User: How does a binder grip a site that mixes charged side chains, exposed backbone and hydrophobic patches? My target is a GNAT family acetyltransferase from Eubacteriales.

Target: MLTHCGTVELKTERLILRRFEIEDAAQMFNNWSSEEQVARYMRWDAHKDINDTKTVLIKRIEKYNDIKTYLWAITLKETNEPIGSIGLICSNEYDMCAKVAYCLGKSYWGKGIAAEALREVIRFGFLKVNFNRIEAYHSINNDASGKVMQKGGMKFEGRLRQKYRSHDGFQDCDMYAILRKDLIF

Starting 66-residue minibinder: RRRARRRLRRLLREWRRSRGEARREARHEALALIAEVPFSLKEVEEAARQAGVDVEIFLGILFFSV

In silico complex, binder last:
């Protein structure tokens, strides 16, 4: 039985995962939402100006009223600066299954940050919400995402033909998953 | 408010059907309209549903692949 609790603050070695705030708009825009390379494999389009980012943030903030919303700003402890986003989406309530997705500003790639955030969100999903299975996929053209999923403890399960539609068209994806029983402390 | 909602639906349909710069422009215009007429999230969700658009994909809330 799932115990939904909404987006609660999480902490890791270097990160605070917290709710978005409207004051995040400028740093979100500068760090990732306006960057074409970050948007390349996503379904969303890079923002044209900060007002796009503000509008999106206002709608994200409205979602926090829903106890089933799990959407974090990835922030550095040292600066409180938002550098990316990570979310957990219940894909099936009865099957107790969720999907995890994230993005990170390009300046912060290659530092183990995405994997650090991913591991903490996975632990939260299993221990606080009581999911049984957490999935993620990435475009086969995005090898870095697969490495992050492996470092997060997820196991490769297969290649799914044209599973994912982005602005670049239909993408073959590699699927990863982790089960509650796989969780290692 | 009705005319603004109809315009939002048209922009969302245009975004869904378009690629490249036209898609980015349609999204930008839709977001500007949402800001100008401060639609609630429920109103945006309904307009998206009627346009055949997933609101969380449009707003960039859901990230299924990286």
């Amino acid at each position: 039985m799932l115990t939904h609790c909404g987006t609660v603050e999480l902490k890791t070695e270097r990160l605070i995962l917290r709710r978005f705030e409207i004051e995040d708009a400028a740093q979100m825009f500068n760090n990732w939402s306006s960057e074409e390379q970050v948007a390349r494999y996503m379904r969303w389009d890079a923002h044209k100006d900060i007002n796009d980012t503000k509008t999106v943030l206002i709608k994200r903030i409205e979602k926090y009223n829903d106890i089933k919303t799990y959407l974090w700003a990835i922030t550095l402890k040292e600066t409180n600066e938002p550098i990316g986003s990570i979310g957990l989406i219940c894909s099936n309530e009865y099957d107790m299954c969720a999907k995890v997705a994230y993005c990170l500003g390009k300046s912060y790639w290659g530092k183990g940050i995405a994997a650090e955030a991913l591991r903490e969100v996975i632990r939260f999903g299993f221990l606080k919400v009581n999911f049984n299975r957490i999935e993620a996929y990435h475009s086969i053209n995005n090898d870095a995402s697969g490495k992050v999923m492996q470092k997060g403890g997820m196991k490769f399960e297969g290649r799914l033909r044209q599973k994912y539609r982005s602005h670049d068209g239909f993408q073959d994806c590699d699927m990863y998953a982790i089960l509650r029983k796989d969780l290692i402390f | 408010r009705r005319r603004a909602r109809r315009r939002l639906r048209r922009l969302l349909r245009e975004w869904r059907r378009s690629r490249g710069e036209a898609r980015r422009e349609a999204r930008h215009e839709a977001l500007a309209l949402i800001a100008e007429v401060p639609f609630s999230l429920k109103e945006v969700e309904e307009a998206a549903r009627q346009a055949g658009v997933d609101v969380e994909i449009f707003l960039g809330i859901l990230f299924f692949s990286v």

Expert: It has to cover nonpolar surface while leaving polar groups with partners. Every structure and binding effect discussed here is computed, not measured.

User: Take L41K+I57L+F63I+V66L. The binder's Leu41 touches the target's Lys59, Glu62 and Lys63; likewise Ile57 meets Arg43, Phe63 meets Trp44, and Val66 meets Tyr102.

Expert: This mutant is predicted to bind far more weakly. No reliable pose emerges, so no single mutation can be blamed.

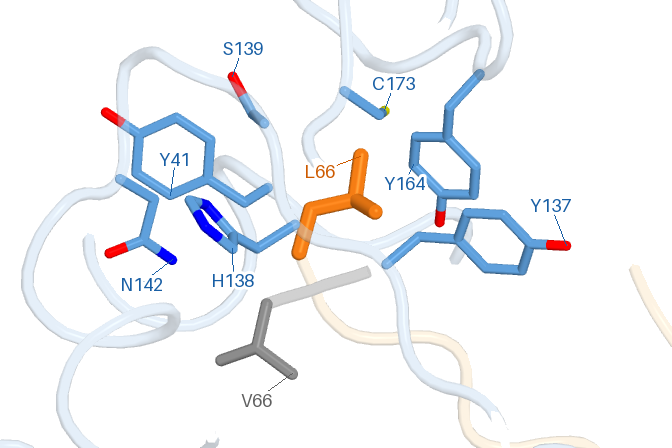
V66L near target Tyr137 and Asn142, with the old side chain gray, the new one orange and target residues blue. Here and below, any dashes link polar atoms that lie close in one sampled model; the description keeps to bonds found in a majority of the models.

User: What about F64N? This loop phenylalanine rests against target Arg43, Tyr137 and Tyr164.

Expert: It is computed to be favorable and becomes the parent, the base for further mutants. Asn64 touches target Trp44 and forms a backbone hydrogen bond with Arg43, which may seat the binder's tail better.

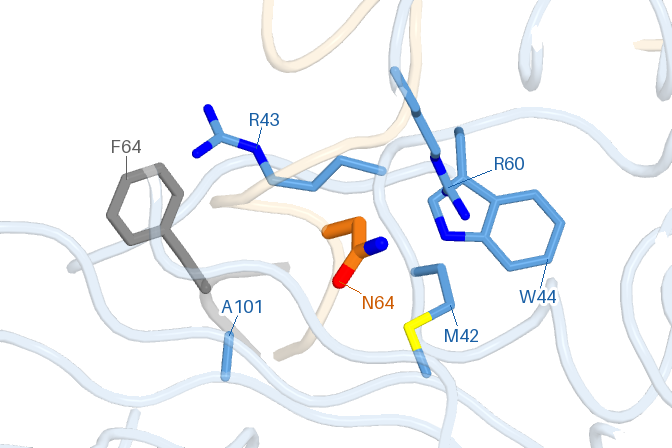
F64N near target Arg43 and Trp44, with the old binder overlaid on the new pose.

User: And L31Q? Leu31, in helix 2, lies against target Asp52, Thr55 and Val56.

Expert: Predicted binding is far weaker, with no dependable pose. A polar amide probably suits this patch poorly.

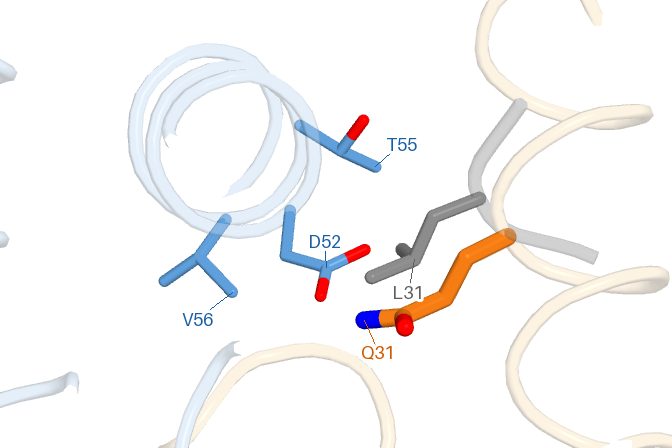
L31Q beside target Asp52, Thr55 and Val56.

User: I61G+S65N? In the tail, Ile61 touches target Arg60 and Lys63, and Ser65 touches target Met42.

Expert: The pair is predicted to bind more tightly and is carried forward. Gly61's backbone hydrogen-bonds to target Trp32, while Asn65 has no stable partner. Glycine's flexibility may help the loop settle.

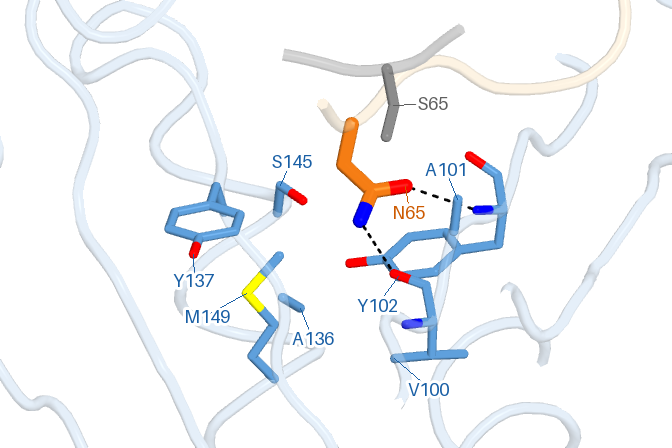
S65N near target Ala101, Tyr102 and Tyr137.

User: R19A+E56D+L62F+F63L? Arg19 sits near target Arg165, and Glu56 pairs with target Arg60 and Lys63. Leu62 contacts the target's Phe20, Met28 and Leu71 pocket, and Phe63 its strands.

Expert: This set is computed to be favorable, making a new parent. Phe62 adds target Val56 and Leu57, Asp56 keeps the salt bridges, and Leu63 stays on the strands. Fuller pocket packing or less charge repulsion at Ala19 could explain it.

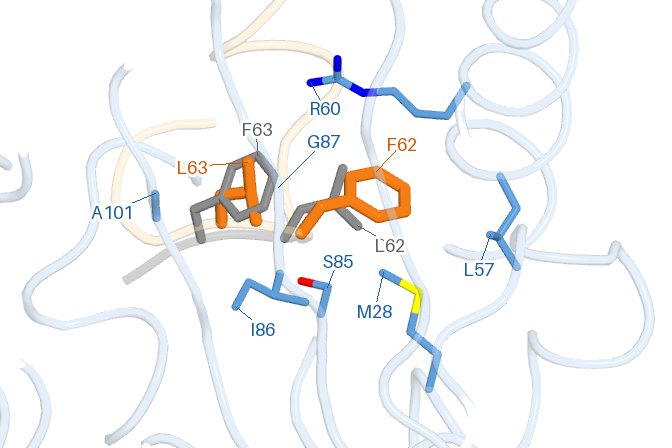
L62F+F63L among target Met28, Leu57, Ser85 and Ala101.

User: E21H+R23V+F62I+N64L? Glu21 pairs with target Lys48, and Arg23 with target Asp45. Phe62 occupies the pocket, and Asn64 contacts target Met42 and Tyr164.

Expert: Much weaker binding is predicted. Both salt bridges vanish, and Ile62 reaches only target Leu71 and Ser85; either loss could matter.

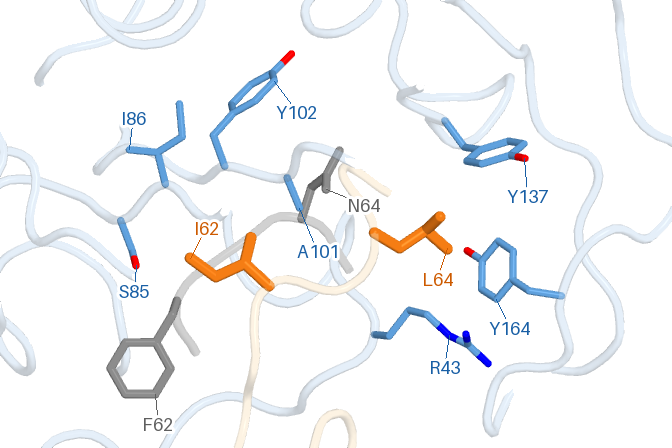
F62I+N64L near target Arg43, Ser85 and Tyr137, with the old binder overlaid on the new pose.

User: N64G alone, removing the side chain beside target Met42?

Expert: Predicted binding is about unchanged, so the parent stays. Gly64 bonds backbone to backbone with target Tyr102, suggesting that the asparagine side chain is dispensable.

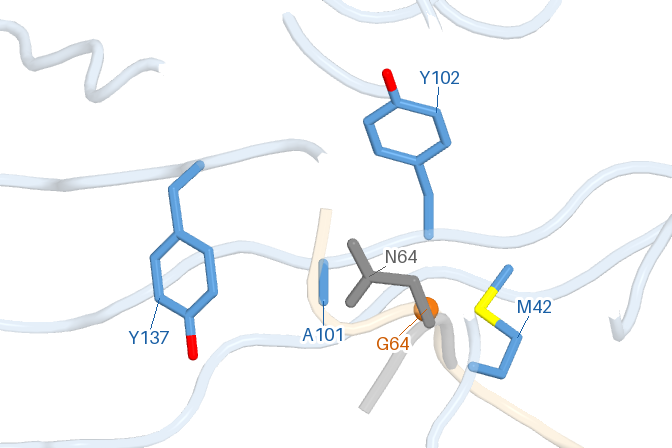
N64G near target Met42 and Tyr102.

User: R27Y+A35S+N64F+N65S? Arg27 hydrogen-bonds to target Asp45 and His47, and Asn64 to target Tyr164. Ala35 and Asn65 only graze the surface.

Expert: The combination is computed to be unfavorable. The pose shifts and the tail gains contacts, but Tyr27 lacks arginine's hydrogen bonds, which may outweigh those gains.

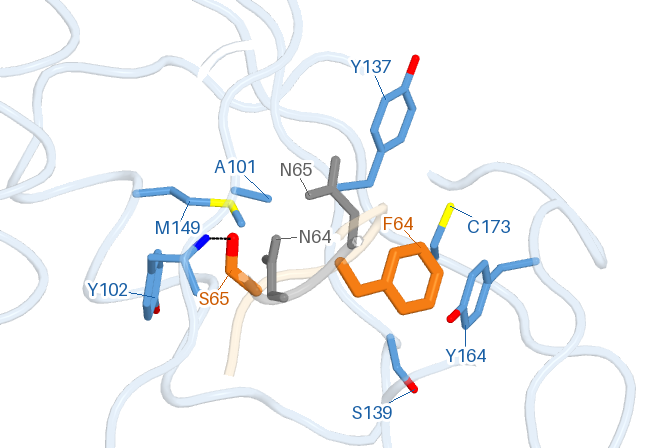
N64F+N65S near target Tyr102 and Tyr137, with the old binder overlaid on the new pose.

User: E25Q+A35T+F62H+N64V? Glu25 pairs with target Lys48, Ala35 brushes target Thr55, Phe62 fills the pocket, and Asn64 meets target Met42.

Expert: It is predicted to bind far more weakly. Gln25 keeps only a hydrogen bond. His62 bonds to target Arg60 and Ser85 but leaves Phe20 and Met28, probably a poor trade for hydrophobic burial.

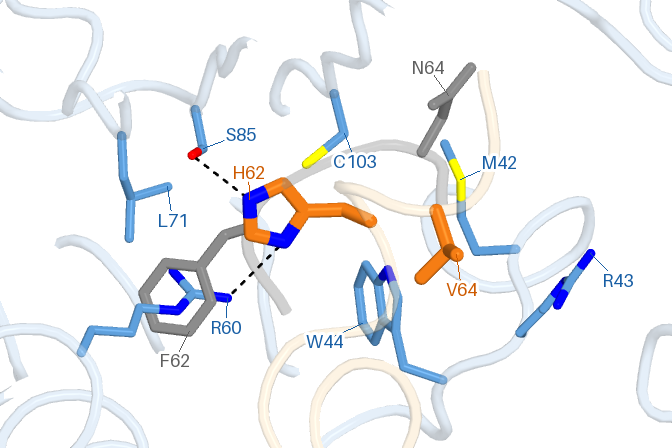
F62H+N64V near target Arg43, Arg60 and Ser85, with the old binder overlaid on the new pose.

User: G61S+F62P? Gly61 bonds to target Trp32, and Phe62's backbone to target Ser85.

Expert: These are computed to be strongly unfavorable. Both bonds disappear and pocket contact shrinks, plausibly because proline is small, rigid and lacks a backbone NH.

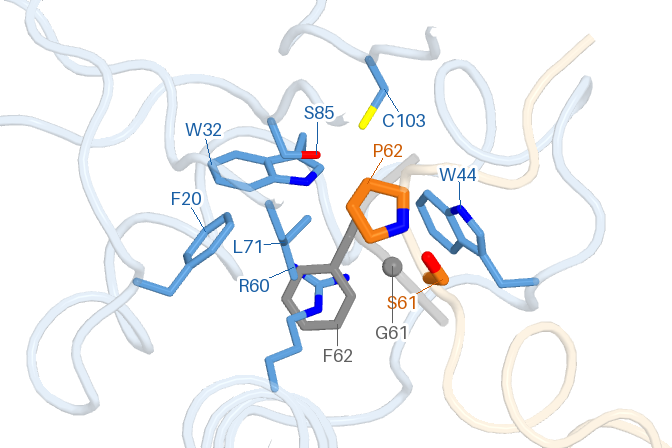
G61S+F62P near target Trp32, Arg60 and Ser85.

User: H28N? His28, in helix 2, leans on target Lys48 and Asp52, hydrogen-bonding to the latter.

Expert: Weaker binding is predicted. Asn28 retains the hydrogen bond but loses the packing, so the ring's surface seems to count.

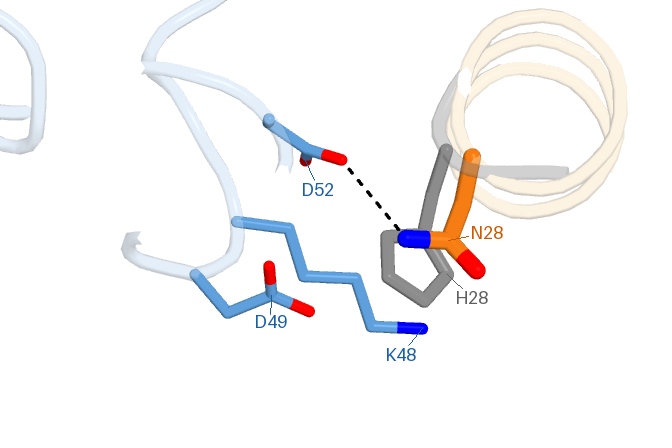
H28N beside target Lys48, Asp49 and Asp52.

User: D56L+F62W? Asp56, in helix 4, pairs with target Arg60 and Lys63, while Phe62 sits in the pocket.

Expert: This mutant is predicted to bind much more weakly. Trp62 keeps phenylalanine's partners, whereas Leu56 forfeits the salt bridges. The lost charge is the likelier cause, though tryptophan's bulk may contribute.

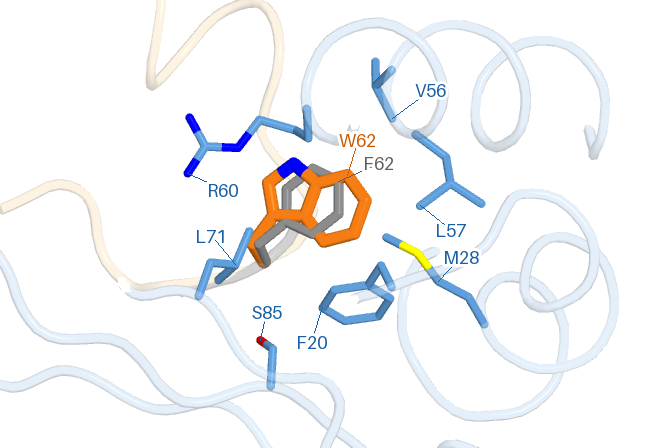
F62W among target Phe20, Met28 and Leu71.

User: L31T, at the leucine lying on target Asp52, Thr55 and Val56?

Expert: It is computed to be highly unfavorable. Thr31 hydrogen-bonds to target Asp52 but loses Val56, and neighboring binder residues lose packing. As with glutamine, polarity apparently cannot replace leucine's nonpolar surface.

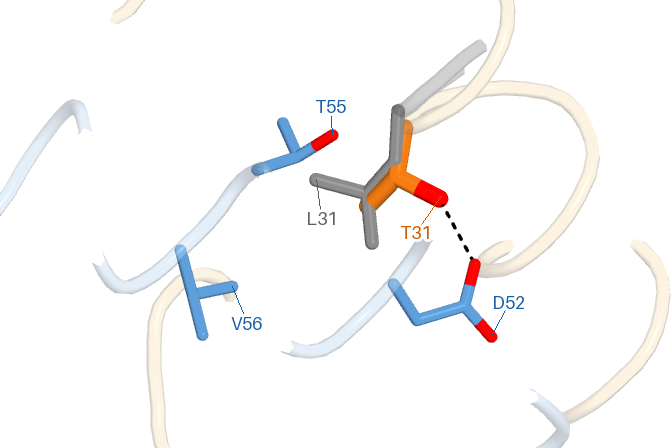
L31T beside target Asp52, Thr55 and Val56.

User: N64F by itself, where asparagine contacts target Met42 and Tyr164?

Expert: The computed effect is neutral, and the parent stays. Phe64 keeps both partners and adds a backbone bond to target Tyr102. Asparagine's earlier advantage may have depended on the surrounding tail, which has since changed.

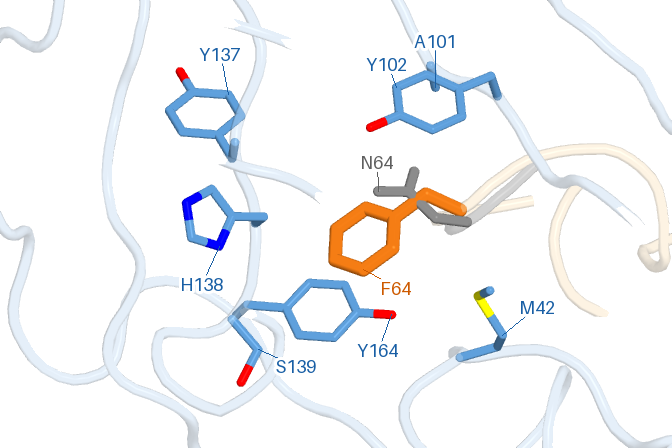
N64F near target Met42, Tyr102 and Tyr164.

User: R24N+L63F? Arg24 pairs with target Glu36 and touches Lys48; Leu63 lies on the strands around target Gly87.

Expert: Predicted binding stays level, so neither is kept. Asn24 loses the salt bridge, Phe63 still covers the strands, and binder Arg27 gains a bridge to target Asp45, perhaps compensating.

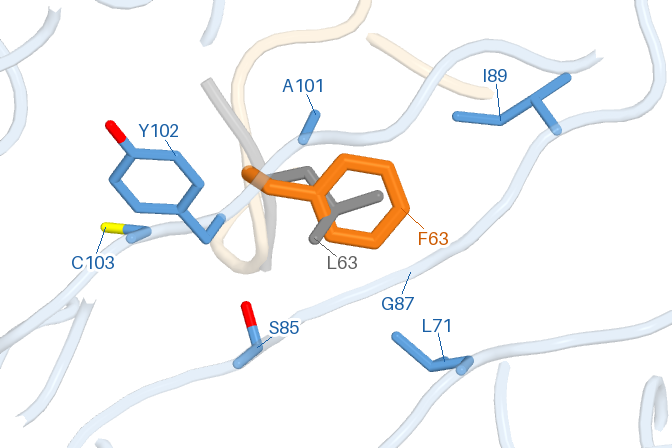
L63F near target Gly87, Ile89 and Tyr102.

User: R24M, replacing that same partner of target Glu36?

Expert: Little change is predicted, and the parent stands. Met24 merely brushes target Ala46, so the salt bridge appears expendable.

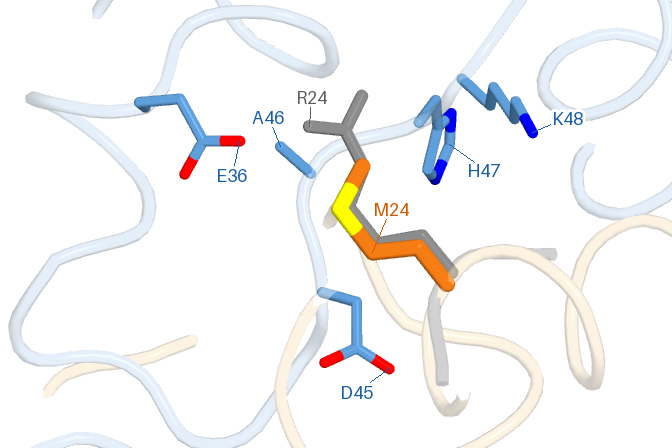
R24M near target Glu36, Ala46 and Lys48.

User: A35Y+F62R+L63V+V66L? Ala35 and Val66 make glancing contact, while Phe62 and Leu63 cover the pocket and strands.

Expert: Together they are computed to be very unfavorable, with no trustworthy pose. Putting arginine in a hydrophobic pocket is a plausible cause, but there are no contacts to confirm it.

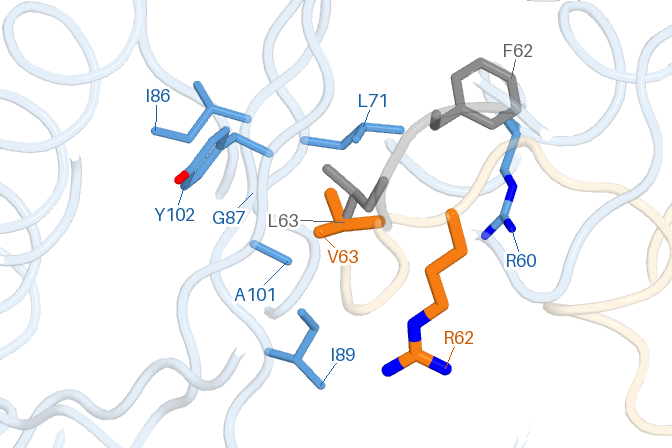
F62R+L63V near target Arg60, Leu71 and Ala101, with the mutant overlaid on the parent's pose.

User: Which design comes out best, and what does this target want?

Expert: The best carries R19A+E56D+I61G+L62F+F63L+F64N+S65N and is predicted to bind far more tightly than the start, with a confidently modelled interface.

Its sequence: RRRARRRLRRLLREWRRSAGEARREARHEALALIAEVPFSLKEVEEAARQAGVDVDIFLGGFLNNV

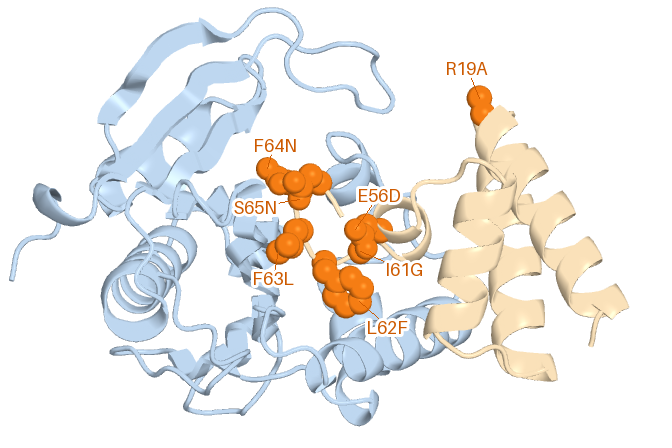
The final complex, with the target pale blue, the binder pale orange and side chains that differ from the start as orange spheres.

The predictions favor a hydrophobic tail anchor supported by helical contacts. In the binder's tail, that means phenylalanine at 62 for the pocket, leucine or phenylalanine at 63 for the strands, and possibly a flexible glycine at 61. In its helices, they favor Leu31 and His28 against the target helix bearing Asp52, and probably an acid at 56 facing target Arg60 and Lys63.

Binder positions 24 and 64 tolerate variety. Avoid polar residues at 31 and losing the ring at 28. Smaller, polar or charged residues at 62 also look costly, as does removing the charges at 21, 23, 25 or 27, though that evidence comes only from combined mutations.